Designing a minibinder against a twin-arginine translocation pathway signal protein

A tryptophan on a loop is the most distinctive residue of this site, which also holds tyrosines and many acidic side chains. The target is a protein annotated as a twin-arginine translocation pathway signal, and the binder is a helical protein of 92 residues. All structures and rankings here come from prediction, and no affinity has been measured.

Target sequence: MTNQITRRTILAAAPALACGPSVSMAAPHDPLPAWFEEWKKLQHGVDNEDLEYEDCAATLLDLEEKICTTPPATRLGAIAQLEYAMDDFGDYLFGNIWKDHDRKLFANLLTGLKAGV

Starting binder sequence: GLKEIQKKLKEKAEELKKEVEEIFEKNKGKSFEDRYEEAEKVQNKAKKKGFKEIGKETKNPDNIYYAVKLLLKLLGRAFREEIKKQQEKENQ

In the starting model, the binder's first helix lies near target Glu49, Glu52 and Tyr53, its second reaches target Trp98, and its third supplies most of the interface. Each variant is compared with the parent sequence, meaning the best design so far. Residues belong to the binder unless marked as the target's.

The variant p.Leu2Arg/p.Lys3Met/p.Glu33Ala/p.Tyr36Lys scores far below the parent sequence. In the parent, Leu2 packs against target Tyr53, Lys3 forms a salt bridge with target Glu52, Glu33 rests on target Trp98, and Tyr36 grazes target Gly95 and Ile97. The variant has no reliable pose, so its contacts are unknown. Methionine cannot keep the salt bridge, but any of the mutations could contribute.

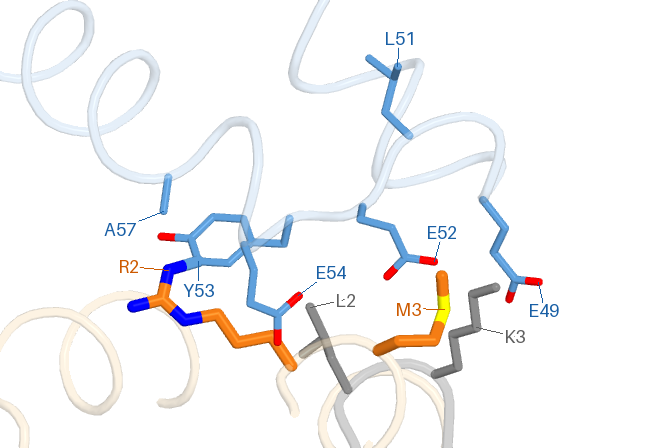
Mutations p.Leu2Arg/p.Lys3Met near target Glu52 and Tyr53, with old side chains in gray, new ones in orange and target residues in blue. Throughout, dashed lines are the polar contacts of just the one model drawn; the text follows the consensus of the predictions, so the two can differ.

The combination p.Lys3Ser/p.Gln6Met/p.Arg77Leu is expected to reduce affinity. Its placement is also uncertain. Gln6 only brushes target Val46 in the parent, whereas Lys3 and Arg77 pair with target Glu52 and Asp91. Removing positive charges that face an acidic surface is a plausible cause.

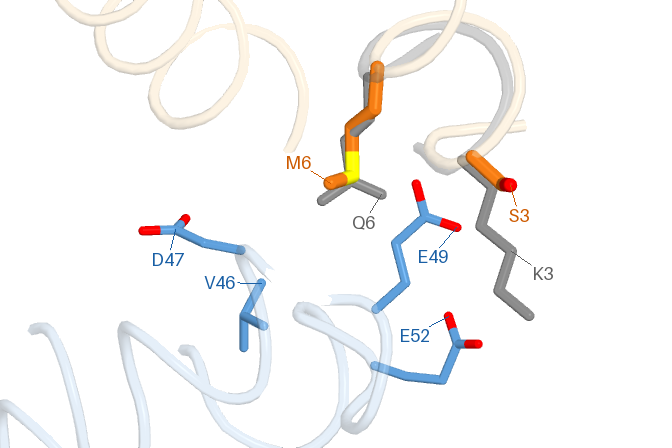
Mutations p.Lys3Ser/p.Gln6Met with target Val46, Asp47, Glu49 and Glu52.

With p.Leu2Phe/p.Phe32Ala, the design scores above the parent sequence. Phe2 keeps the packing against target Tyr53 and adds a backbone hydrogen bond with target Glu54. Ala32 still touches target Trp98, which loses Glu33 as a neighbor but gains Phe24 and Ile83. An aromatic ring may suit the target tyrosine, and the smaller alanine may let the tryptophan settle differently, though the effects cannot be separated. Both mutations are carried forward.

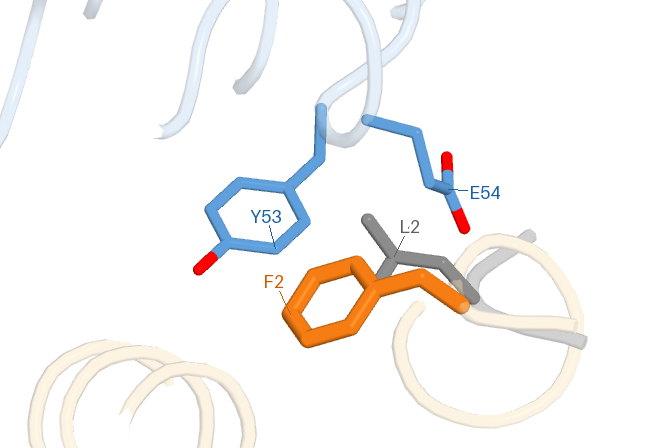
Mutation p.Leu2Phe beside target Tyr53 and Glu54.

For p.Tyr36His/p.Arg77His/p.Phe79Tyr/p.Arg80Lys, the prediction is a large reduction in affinity. Positions 36, 79 and 80 all lose their packing on target Ile97, and position 36 also loses a hydrogen bond to its backbone. His77 replaces the salt bridge to target Asp91 with a hydrogen bond. Lys80 drops the bridge to target Asp100 yet remains near the like charge of target Arg103. The hold on the tryptophan loop appears broadly weakened.

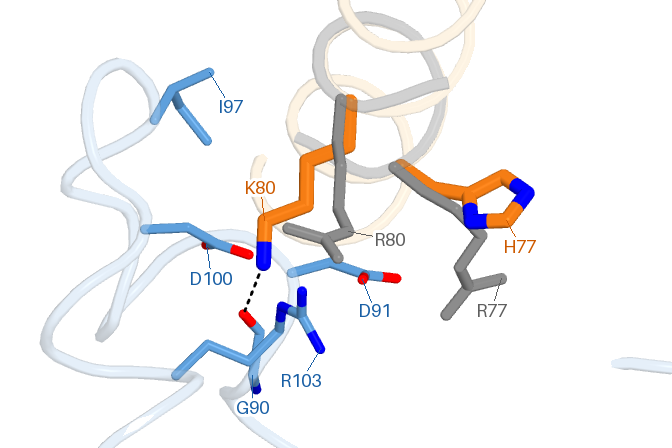
Mutations p.Arg77His/p.Arg80Lys with target Asp91, Ile97, Asp100 and Arg103.

The pair p.Lys10Tyr/p.Leu72Glu scores below the parent. Tyr10 retains a hydrogen bond to the backbone of target Asp47 but gives up the salt bridge to target Glu49. Glu72 still lies against target Tyr92, now with a carboxylate where leucine offered a nonpolar surface. Both changes make the binder more negative, which probably suits this acidic site poorly.

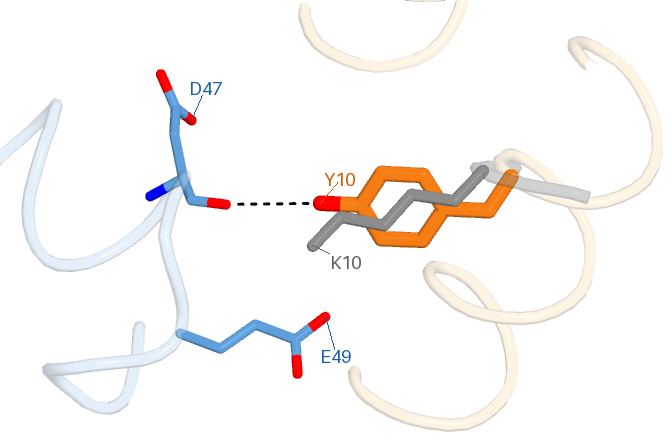
Mutation p.Lys10Tyr near target Asp47 and Glu49.

Reduced affinity is expected from p.Phe2Leu/p.Asp62Ala/p.Arg80His. Leu2 stays on target Tyr53 but loses the backbone bond with target Glu54, and Ala62 no longer reaches target Leu61. His80 keeps the packing on target Ile97 and Arg103, trading the salt bridge to target Asp100 for hydrogen bonds with target Asp100 and Arg103. The thinner contacts at positions 2 and 62 may matter more than that trade.

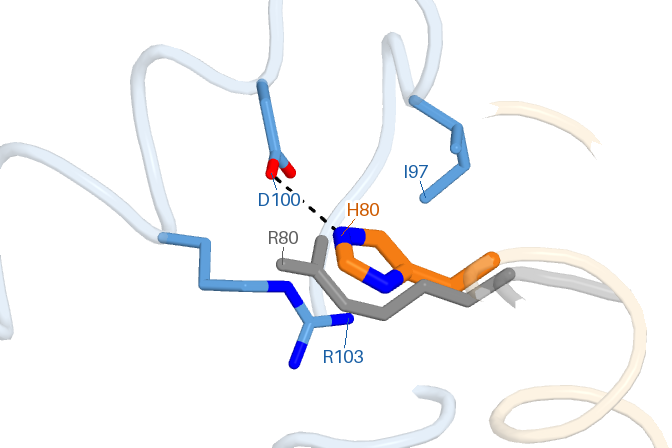
Mutation p.Arg80His among target Ile97, Asp100 and Arg103.

The variant p.Phe2Leu/p.Ile83Phe/p.Gln87Ala falls far below the parent in score. No dependable pose emerges. Besides removing the ring at position 2, it alters Ile83, which packs on target Ile97 and Trp98, and Gln87, which touches that tryptophan and hydrogen bonds to its backbone. Phenylalanine might crowd the loop, and an alanine side chain cannot hydrogen bond.

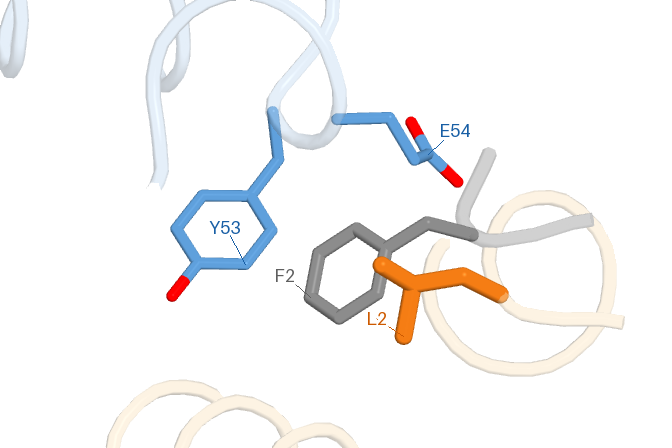
Mutation p.Phe2Leu beside target Tyr53 and Glu54.

Introducing p.Phe2Ile/p.Lys10Arg/p.Asn63Ala/p.Leu72Ile is expected to reduce affinity sharply. The complex cannot be modelled with confidence. Arg10 preserves the charge facing target Glu49, and Asn63 hardly reaches target Tyr53 in the parent. The isoleucines, branched close to the backbone, may fit target Tyr53 and Tyr92 less well than Phe2 and Leu72 do, but this is conjecture.

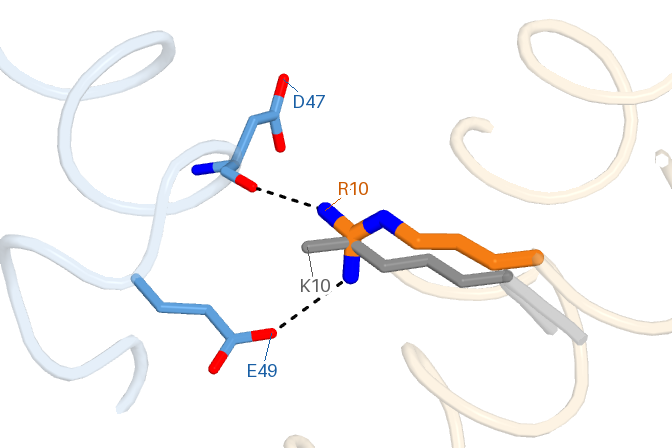
Mutation p.Lys10Arg near target Asp47 and Glu49.

The set p.Phe2Asn/p.Leu72Met/p.Phe79Tyr/p.Glu90Pro scores far below the parent. Again the pose is unresolved. The replaced residues pack, respectively, on target Tyr53, Tyr92, Ile97 and Trp98. Asparagine offers little nonpolar surface, and proline, lacking a backbone amide hydrogen, could disturb the end of the third helix.

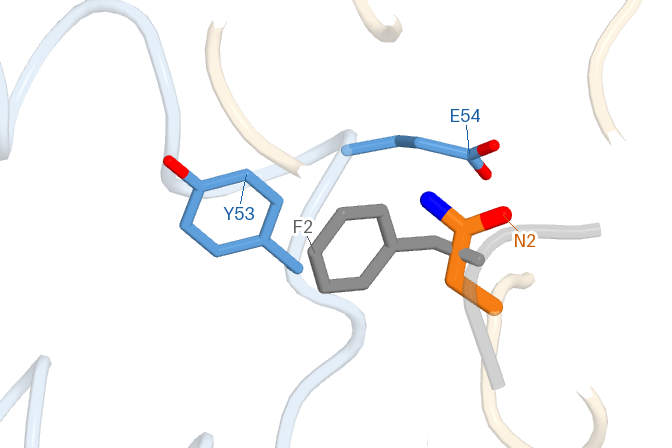
Mutation p.Phe2Asn beside target Tyr53 and Glu54.

With p.Val68Ser/p.Arg80Tyr, the score is essentially unchanged. Position 68 has no persistent target contact in either form. Tyr80 packs against target Ile97, Asp100 and Arg103, and hydrogen bonds to the aspartate. Losing arginine's salt bridge may be offset by this packing and by relief of the repulsion from target Arg103. The parent sequence is retained.

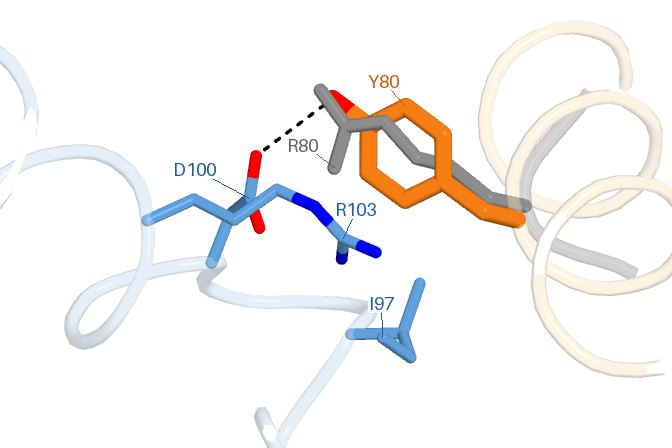
Mutation p.Arg80Tyr among target Ile97, Asp100 and Arg103.

A large reduction in affinity is predicted for p.Lys69Glu/p.Arg80Phe. The variant yields no trustworthy pose. In the parent, Lys69 forms salt bridges with target Glu64 and Asp88, so a glutamate here would face its own charge on both sides. That seems the likelier cause, although Phe80 also lacks any polar group to offer target Asp100.

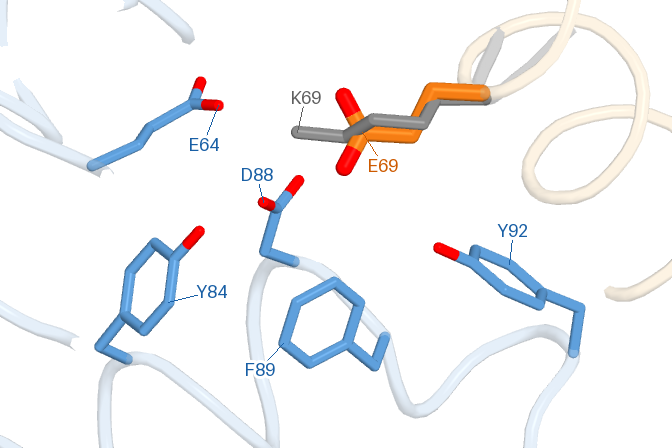
Mutation p.Lys69Glu, laid onto the parent's pose, with target Glu64, Asp88 and Tyr92.

The variant p.Gln6Arg/p.Asp62Glu/p.Ile83Gln/p.Gln87Leu scores below the parent. Arg6 exchanges a hydrogen bond to the backbone of target Val46 for packing on target Glu49, while Glu62 preserves the contacts with target Tyr53 and Leu61. Gln83 and Leu87 only skim target Ile97 and Trp98, and the hydrogen bonds from positions 36 and 87 to that loop's backbone disappear. The looser loop contact is a reasonable explanation.

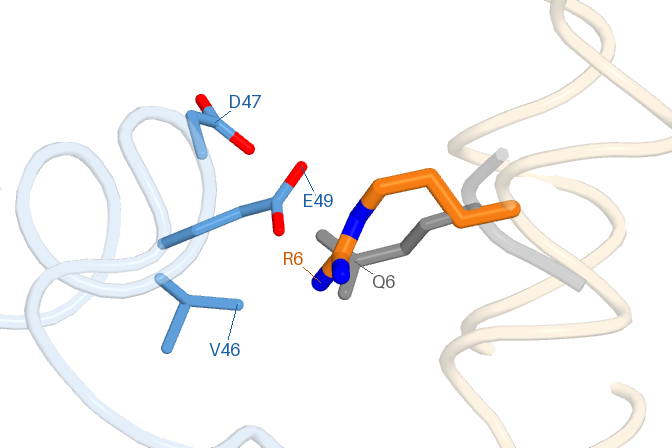
Mutation p.Gln6Arg with target Val46, Asp47 and Glu49.

Combining p.Ala46Leu/p.Asp62Lys/p.Arg77Lys is expected to reduce affinity. Binder position 46 stays clear of the target, and Lys62 keeps the contacts with target Tyr53 and Leu61. Lys77 still touches target Asp91 but forms no salt bridge, and Lys10, Lys84 and Glu90 lose contacts elsewhere. Charge alone may be insufficient at position 77, where arginine has greater reach and a broader bonding group.

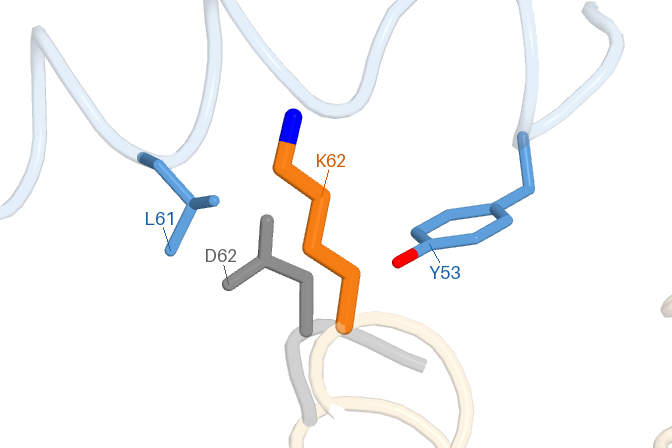
Mutation p.Asp62Lys near target Tyr53 and Leu61.

The variant p.Gln6Arg/p.Asn63Leu/p.Val68Ser/p.Arg80Tyr scores above the parent. Here Arg6 keeps the hydrogen bond to the backbone of target Val46 and adds a salt bridge with target Glu49. Leu63 packs on target Tyr53, which asparagine scarcely reached. Phe2 gains packing on target Val46, although its bond with target Glu54 and that of Lys10 with target Asp47 are lost. Tyr80 again lies against target Ile97, Asp100 and Arg103. Since Ser68 and Tyr80 together made no difference before, the gain probably involves Arg6, Leu63 or both. All four mutations enter the parent sequence.

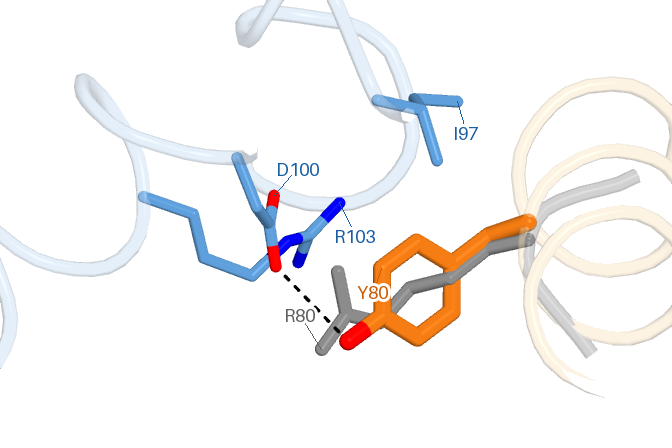
Mutation p.Arg80Tyr with target Ile97, Asp100 and Arg103.

For p.Arg77Gln/p.Tyr80Ile, the score drops below that of the parent. Gln77 hydrogen bonds to target Asp91 but cannot form a salt bridge. Ile80 touches that same aspartate, abandoning target Ile97, Asp100 and Arg103, and Lys84 loses its hydrogen bond to the backbone of target Ile97. Either the missing charge or the missing ring could account for the result.

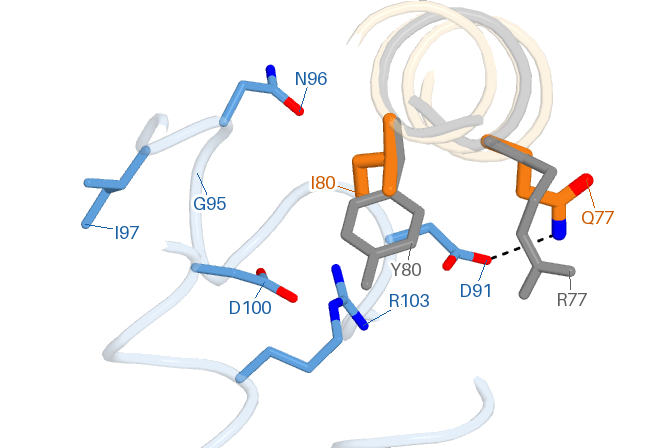
Mutations p.Arg77Gln/p.Tyr80Ile with target Asp91, Ile97, Asp100 and Arg103.

Enhanced affinity is expected from p.Ala46Leu/p.Lys49Glu/p.Asn60Asp. None of these binder positions, in the second helix and the following loop, contacts the target consistently before or after. Tyr65 gains packing on target Glu64, but the contacts do not really explain the improvement, which may arise within the binder's own fold. These mutations are carried forward.

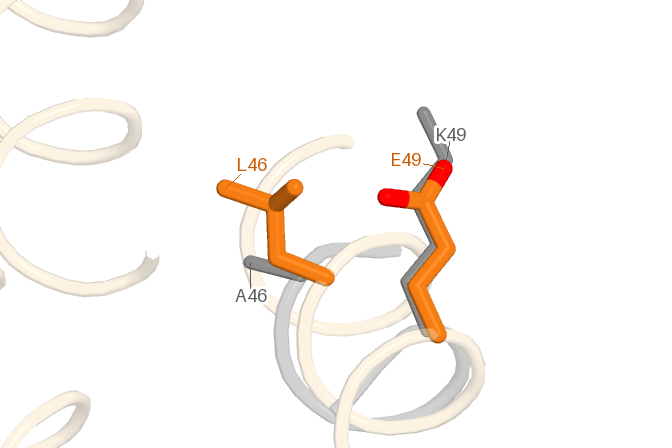
Binder mutations p.Ala46Leu/p.Lys49Glu, with no target residue close enough to be drawn.

The variant p.Lys73Val/p.Arg77Leu/p.Tyr80Glu/p.Gln87Trp scores far below the parent. No convincing pose is found. It removes the charges that pair with target Asp88 and Asp91, puts a carboxylate where Tyr80 meets target Asp100, and replaces the glutamine bonded to the backbone of target Trp98. Lost charge complementarity is a likely contributor.

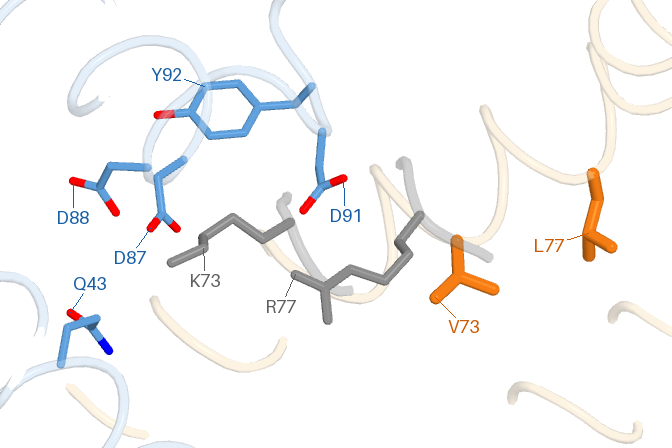
Mutations p.Lys73Val/p.Arg77Leu, laid onto the parent's pose, with target Asp88, Asp91 and Tyr92.

The best design overall carries p.Leu2Phe/p.Gln6Arg/p.Phe32Ala/p.Ala46Leu/p.Lys49Glu/p.Asn60Asp/p.Asn63Leu/p.Val68Ser/p.Arg80Tyr. It scores far above the starting sequence, and its interface is predicted with confidence.

Final binder sequence: GFKEIRKKLKEKAEELKKEVEEIFEKNKGKSAEDRYEEAEKVQNKLKKEGFKEIGKETKDPDLIYYASKLLLKLLGRAFYEEIKKQQEKENQ

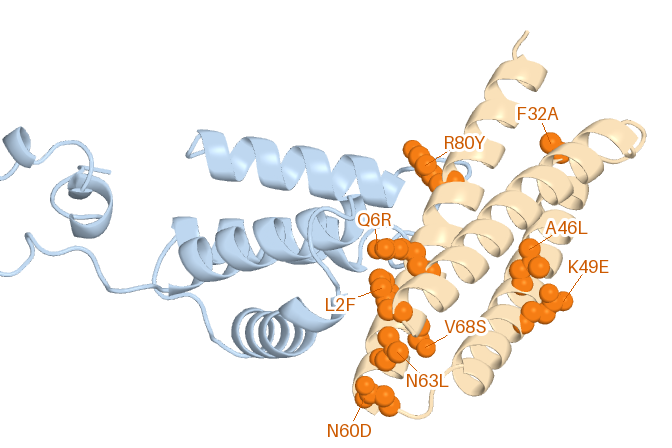
The final complex, with the target in pale blue, the binder in pale orange and side chains that differ from the start as orange spheres.

The predictions favor a binder that meets the target's acidic residues with positive charge: Lys3 for target Glu52, Lys10 for target Glu49 with Arg6 alongside, Lys69 for target Glu64 and Asp88, Lys73 for target Asp88, and Arg77 for target Asp91. They also favor nonpolar packing, with Phe2 and Leu63 on target Tyr53, Tyr65 on target Leu61, and Leu72 on target Tyr92.

At the target's Ile97 and Trp98 loop, the preferred arrangement has Phe79 and Ile83 for packing, Gln87 and Lys84 for hydrogen bonds to the backbone, and room for a small residue at position 32. Position 80 accepts arginine or tyrosine, each combining packing with a polar link to target Asp100.

Most of these preferences are inferred from mutations made together. With that caution, the models argue against acidic residues at positions 69, 72 and 80, against replacing Phe2 or Arg77, and against changes that loosen the binder's hold on the tryptophan loop.